The target, a bacterial MmcQ/YjbR family DNA-binding protein: MITPDDFRRLALALPQAVEGAHMGTVDFRCGKIFATLGNPDGAWAMVKLTPDQQEMRVAAEPEIFTPVPGGWGRGGATRLRLAACDEATARGALLDAWRNVAPKKLLGANV

The starting antibody Fv: VH: EVQLVQSGAEVKKPGSSVKVSCKASGGTFNKYEISWVRQAPGQGLEWMGVIELKYGTTNYAQKFQGRVTITADESTSTAYMELSSLRSEDTAVYYCARWGITSPGEISWGQGTLVTVSS VL: NFMLTQPHSVSESPGKTVTISCTRSSGSIGDDKVQWYQQRPGSAPTTVIYEDDKRLSGVPDRFSGSIDSSSNSASLTISGLKTEDEADYYCQSSDLYTGGDVFGGGTKLTVL

Structure prediction before any mutation:
């Protein structure tokens, strides 16, 4: 299992990732938002996956990943239960989400 | 064609609760989300919350957090919205709307349920 | 979170074209898909446009949706106006931070 601080550290380790906040929810951006922390509460993070990535992760590890209900979830945004997640899983999901928004020049940097 | 049929109109006193039902006929219940949207007299549409039916996860508008509970019963293909601590400003028509999880063009609305809150 | 602002009312004659705007207050209109709903008096809403510009099955092709990044807005355009088009129209998008839907204030279309 990982803590909110563990998730934050993993998100900020990605190239050009920056932390922000909006309405009390922490978010992580590489130009565009790829993850959030603390919504709906401190037990959860969110990673901005594609619908295919979401389907695969939800099917493989339903105790960790569930779709965000509503429009963002239909687009691939996926809740991550911190208490059920290990560091390797969170790192992989964060990398997927970061790659979905990162500028093409960063994708060639062999992250 | 899928129909969403809601329970009948209700008159409630301030401080009480209301539970509105939304029965889906046809289709596979767990392939959808059910949203609840209300409309006060002469006003626009206001989103209240959603339940994703495959996993049972919910999300509520901040304004209603703590007062609204959205549930579903797969065996009866019925979603419910319960709003507690009713006030006169909760007088509205309450709609359910169904969205396909993987089928974005499958969007349908219930007929609406009038809830009147008066002393 | 953001707001979606629509004109309160618009009017136009039968056979003409009307455009109803939906302007997003913060963030980019292109970040989320926009839906459009039609509501006749005393009736439940029905979906006209989903995912910015796609018509729901059965919606006439004289209804179209579009996005304008420069004005940070979405638009519903109805050509060949008919008296049956007289209704309230709502735009809707989704808010990342709440995970919820945001509706515009609605536009009353009058066909004169």
């Amino acid at each position: 299992m990982i803590t909110p601080d563990d998730f934050r550290r993993l998100a900020l380790a990605l190239p050009q990732a920056v932390e922000g906040a909006h309405m009390g929810t922490v978010d992580f951006r590489c130009g565009k938002i790829f993850a959030t922390l603390g919504n709906p509460d401190g037990a959860w993070a969110m990673v901005k996956l594609t619908p295919d990535q979401q389907e695969m992760r939800v099917a493989a590890e339903p105790e960790i990943f569930t779709p965000v209900p509503g429009g963002w979830g239909r687009g691939g945004a996926t809740r991550l239960r911190l208490a059920a997640c290990d560091e390797a899983t969170a790192r992989g999901a964060l990398l997927d989400a970061w790659r979905n928004v990162a500028p093409k020049k960063l994708l060639g940097a062999n992250v | 064609e899928v129909q969403l049929v809601q329970s009948g109109a209700e008159v409630k006193k301030p401080g009480s609760s209301v539970k509105v039902s939304c029965k889906a006929s046809g289709g596979t219940f767990n392939k959808y989300e059910i949203s609840w949207v209300r409309q006060a007299p002469g006003q626009g549409l206001e989103w209240m919350g959603v339940i994703e039916l495959k996993y049972g996860t919910t999300n509520y508008a901040q304004k209603f957090q703590g007062r609204v509970t959205i549930t579903a019963d797969e065996s009866t293909s019925t979603a419910y919205m319960e709003l507690s601590s009713l006030r006169s400003e909760d007088t509205a028509v309450y709609y359910c709307a169904r969205w396909g999880i993987t089928s974005p063009g499958e969007i349908s609305w219930g007929q609406g349920t009038l809830v009147t809150v008066s002393s | 979170n953001f707001m979606l602002t629509q004109p309160h009312s618009v009017s136009e004659s039968p056979g003409k074209t009307v455009t109803i705007s939906c302007t997003r207050s913060s963030g980019s209109i292109g970040d989320d898909k926009v839906q459009w709903y039609q509501q006749r008096p005393g009736s439940a809403p029905t979906t006209v446009i989903y995912e910015d510009d796609k018509r729901l099955s059965g919606v006439p092709d004289r209804f179209s949706g579009s996005i304008d990044s420069s004005s940070n807005s979405a638009s519903l355009t109805i050509s060949g106006l008919k008296t049956e088009d007289e209704a309230d129209y709502y735009c809707q998008s989704s808010d990342l931070y709440t995970g919820g839907d945001v509706f515009g204030g609605g536009t009353k279309l009058t066909v004169l």

Binder residues are marked HC (heavy chain) or LC (light chain) and numbered sequentially along each chain; unmarked residues are the target's. The site centers on the P69 loop and the helix bearing W72 and R74. HC V50 and HC E52 rest on P69, HC E33 pairs with R74, and LC Y97 reaches the strand residues around D27. All structures and outcomes here are computed predictions, not measurements.

## Variant 1

How does S to D at LC position 94 change affinity? It is predicted to lower it. The serine lies against G71, and its backbone hydrogen-bonds to W72. The variant cannot be placed reliably, so poor tolerance of charge here is only an inference.

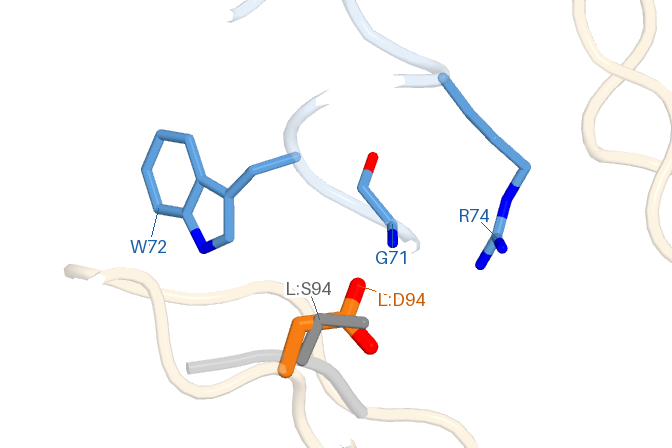
LC S94D beside G71, W72 and R74, with the old side chain gray, the new one orange and target residues blue. Dashes in these pictures mark polar contacts in a single prediction; the text goes by what most predictions agree on, which may be fewer bonds.

## Variant 2

Would L to I at LC position 96, with G to L at LC position 99, disrupt binding? No, predicted binding improves greatly, and this becomes the incumbent. LC I96 keeps I33, M46 and W72 and adds K48. Where glycine only grazed the target, LC L99 packs against V68 and W72, although LC S94 loses G71. Fuller hydrophobic packing around W72 probably helps, but neither mutation can be credited alone.

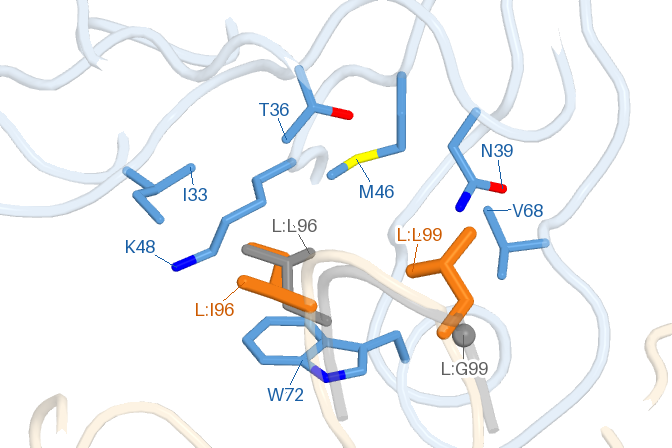
LC L96I and G99L among I33, M46, K48, V68 and W72.

## Variant 3

Does G to Y at HC position 100 make a better or a worse binder? A worse one, by prediction. Both residues merely brush R74, and HC E33 gains contact with P69, so the contacts do not explain the loss. The loop may need glycine's flexibility.

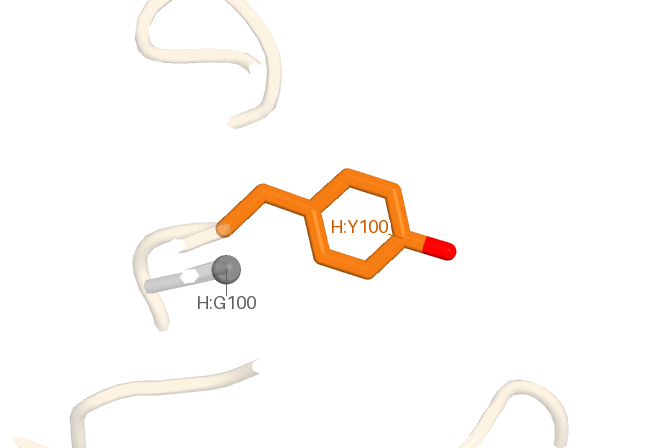
HC G100Y, with no target residue near enough to draw.

## Variant 4

Is binding preserved with E to D at HC position 33 and D to R at LC position 31? No, predicted binding is reduced. HC D33 keeps the R74 salt bridge and the hydrogen bond to the G70 backbone but stops packing on either residue, perhaps because it is shorter. LC position 31 stays peripheral, though its share is unknown.

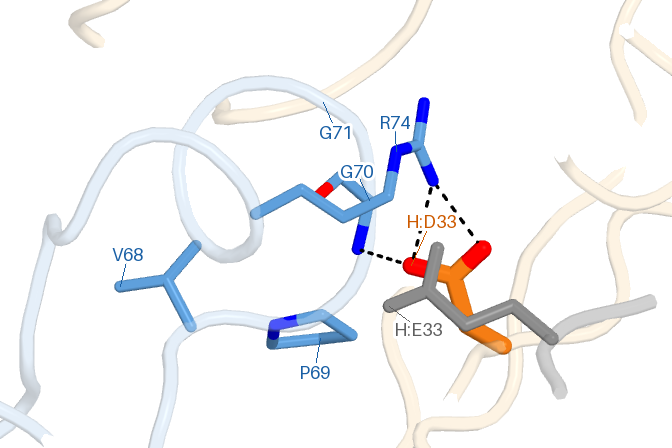
HC E33D near P69, G70 and R74.

## Variant 5

What is the effect of T to Y at HC position 58 with S to W at LC position 94? Modelled affinity decreases. HC position 58 only skims P69 and R79 either way. LC W94 keeps the backbone bond to W72 and adds packing on G71 and W72, which leaves the decline unexplained.

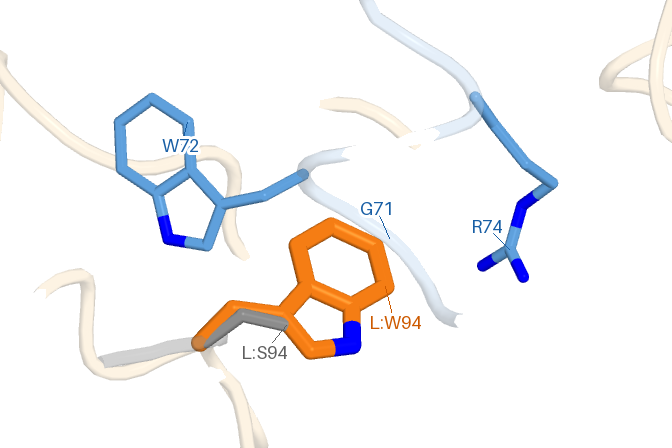
LC S94W beside G71, W72 and R74.

## Variant 6

How do E to T at HC position 33 and Y to F at LC position 97 change affinity? They are expected to lower it sharply. No dependable pose emerges, but threonine lacks the charge that pairs with R74, and phenylalanine lacks the hydroxyl that bonds to D27 and R29. Either loss could matter.

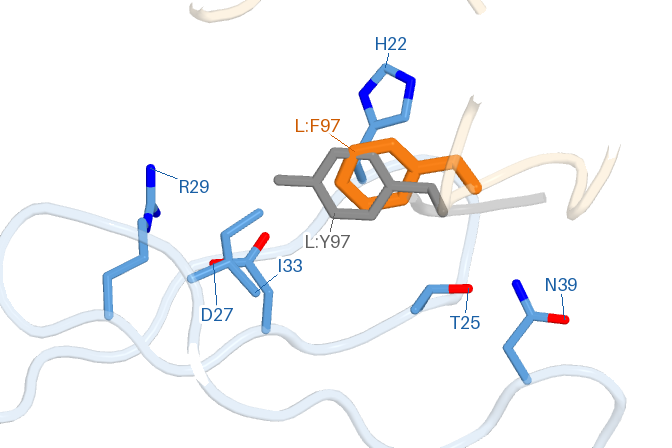
LC Y97F among H22, T25, D27 and R29.

## Variant 7

Would I to L at LC position 96, with L to E at LC position 99, disrupt binding? Yes, predicted binding weakens. LC L96 loses M46 and K48, while LC E99 keeps V68 but trades W72 for a salt bridge with R79. HC E33 also stops packing on R74, and HC E52 on P69. The new charge pair apparently cannot repay the lost packing.

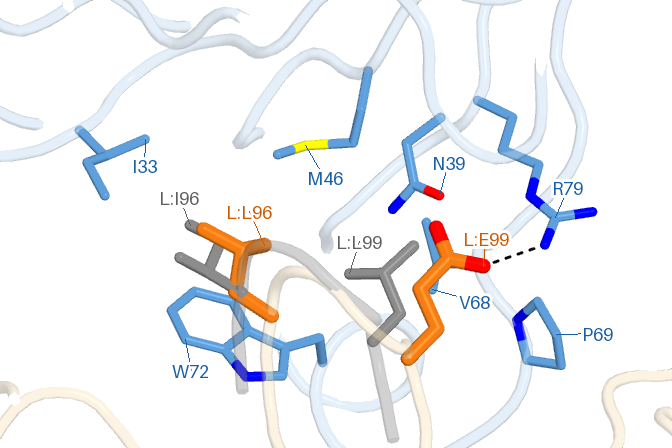
LC I96L and L99E with I33, M46, V68, W72 and R79.

## Variant 8

Is the binder better or worse with E to K at HC position 52 and T to V at HC position 57? It is predicted to be much worse. Both positions retain P69, HC K52 adds P67, and HC E33 gains P69, so lost contact is no explanation. Charge reversal or removal of the threonine hydroxyl may be responsible.

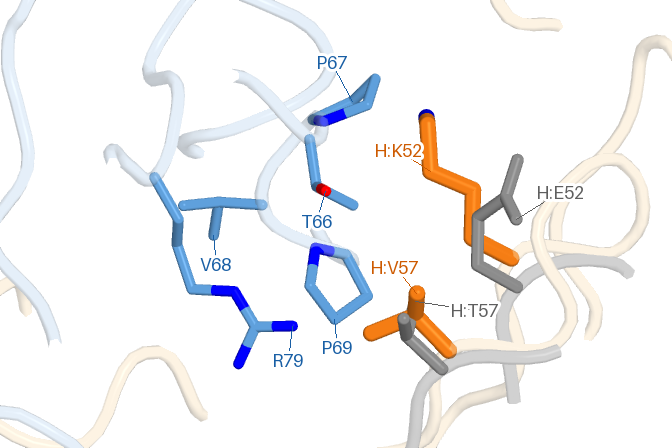
HC E52K and T57V near P67, P69 and R79.

## Variant 9

Is binding preserved with Y to W at HC position 55 and T to K at LC position 98? No, computed binding is greatly reduced. In the incumbent, HC Y55 lies on V58, T66 and P67, while LC T98 hardly reaches N39. Without a trustworthy pose for the variant, both the larger ring and the added charge remain suspects.

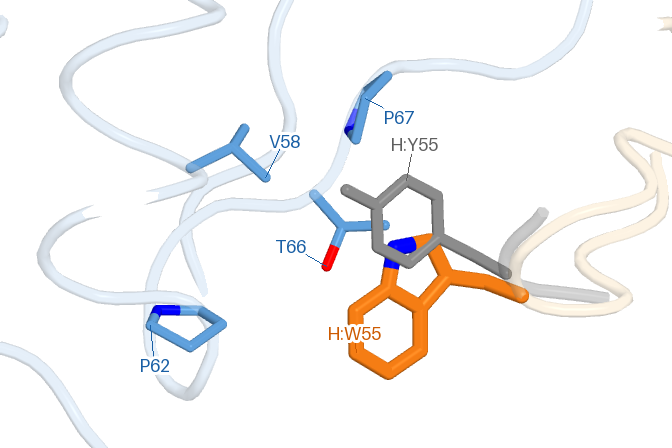
HC Y55W laid onto the incumbent's pose, near V58, T66 and P67.

## Variant 10

What effect do I to L at LC position 96 and D to E at LC position 101 have? Predicted affinity falls steeply. LC L96 exchanges K48 for T36. LC position 101, previously without steady contact, hydrogen-bonds to the G71 backbone, but LC L99 loses W72. Disturbed packing there may outweigh the new bond.

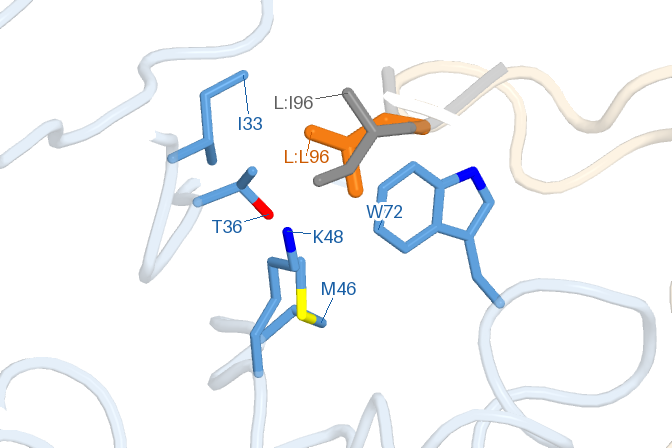
LC I96L among I33, T36, M46, K48 and W72.

## Variant 11

How does T to R at HC position 102 change affinity? It raises predicted affinity, making this the new incumbent. Threonine has no lasting contact, whereas arginine packs on P51 and forms salt bridges with D52 and E55. Its length and positive charge plausibly suit this acidic patch.

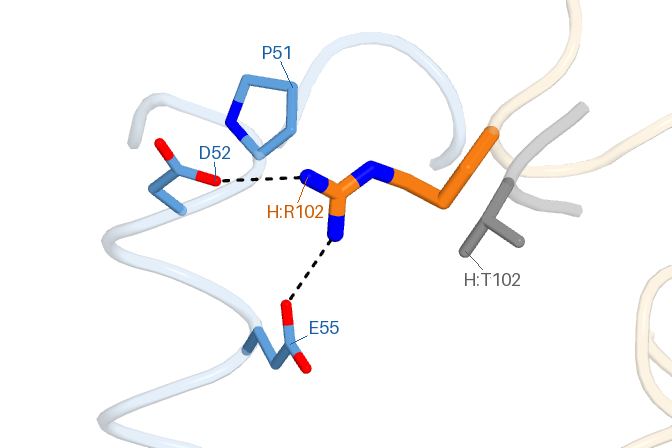
HC T102R with P51, D52 and E55.

## Variant 12

Would G to Q at HC position 100, with I to L at HC position 101, disrupt binding? Yes, severely, according to the prediction. HC Q100 loses glycine's faint touch on R74, HC L101 remains marginal there, and HC R102 gains a bond to the P51 backbone. These small shifts explain little, though a need for glycine would also fit variant 3.

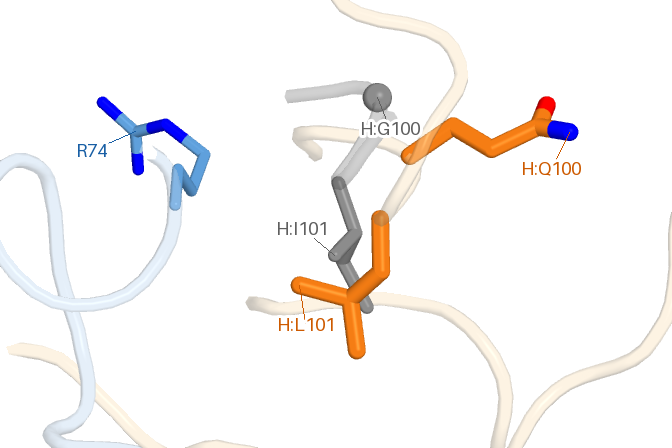
HC G100Q and I101L beside R74.

## Variant 13

Do I to F at HC position 101 and D to F at LC position 32 give a better or a worse binder? A better one, as modelled, and it replaces the incumbent. HC F101 packs on P67, G73 and R74, where isoleucine only grazed R74. LC F32 keeps W72 and adds G71, and HC T57 picks up P69.

Meanwhile HC R102 swaps its salt bridges for hydrogen bonds to Q54 and the P51 backbone, and LC S94 loses its backbone bond to W72. Packing by one or both rings probably outweighs these losses.

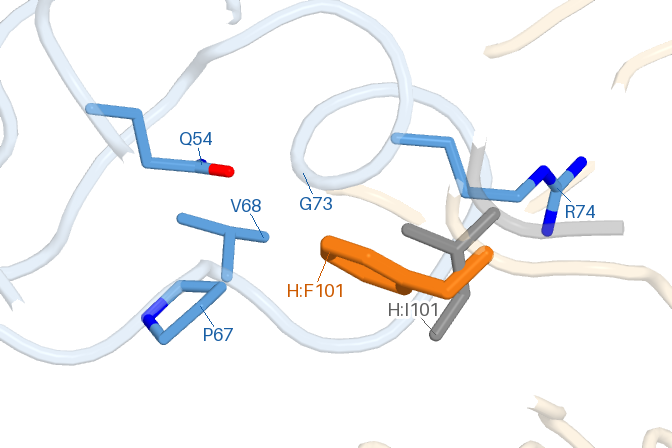
HC I101F near P67, G73 and R74.

## Variant 14

Is binding preserved with V to K at HC position 50? No, predicted binding drops heavily. Valine sits against P69 and G70. The variant's placement is uncertain, but a long, charged side chain probably fits poorly against this proline and glycine surface.

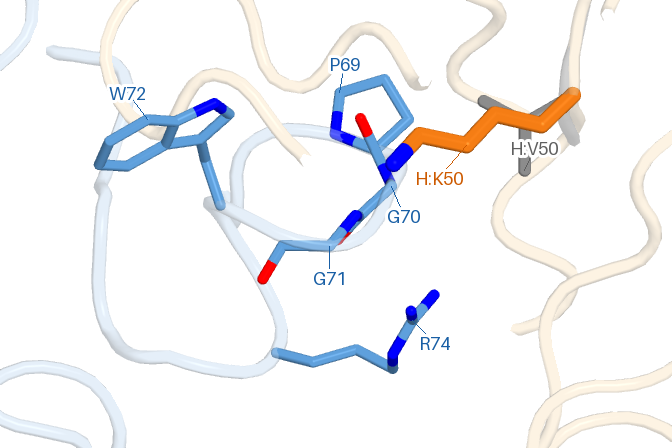
HC V50K laid onto the incumbent's pose, near P69, G70 and R74.

## What the target favors

The best design overall is variant 13, predicted to bind far better than the start: VH: EVQLVQSGAEVKKPGSSVKVSCKASGGTFNKYEISWVRQAPGQGLEWMGVIELKYGTTNYAQKFQGRVTITADESTSTAYMELSSLRSEDTAVYYCARWGFRSPGEISWGQGTLVTVSS VL: NFMLTQPHSVSESPGKTVTISCTRSSGSIGDFKVQWYQQRPGSAPTTVIYEDDKRLSGVPDRFSGSIDSSSNSASLTISGLKTEDEADYYCQSSDIYTLGDVFGGGTKLTVL

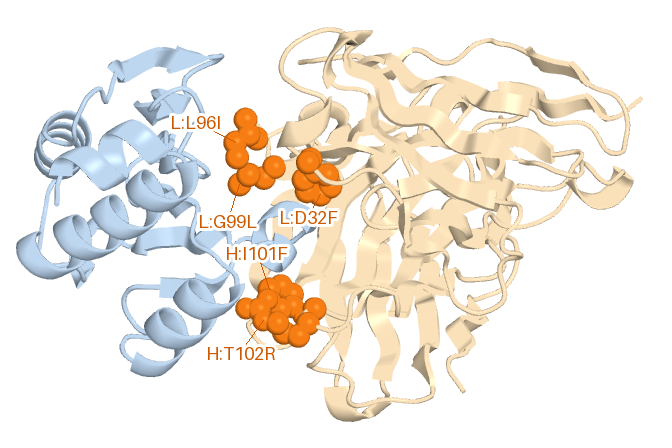
The whole final complex, with the target pale blue, the binder pale orange and side chains that differ from the start as orange spheres.

The predictions favor hydrophobic packing around W72 and its neighbors, supplied by LC I96 with LC L99 and by HC F101 with LC F32, each introduced as a pair. They also favor the long, hydrogen-bonding HC R102 near P51.

The preferred design retains acidic HC E33 against R74, compact HC V50 on P69, aromatic HC Y55 on V58 and P67, and the hydroxyl of LC Y97 at D27 and R29. The predictions argue against lysine at HC position 50, aspartate at LC position 94 and bulky replacements for HC G100. They also caution against gaining a polar bond at the cost of packing on W72.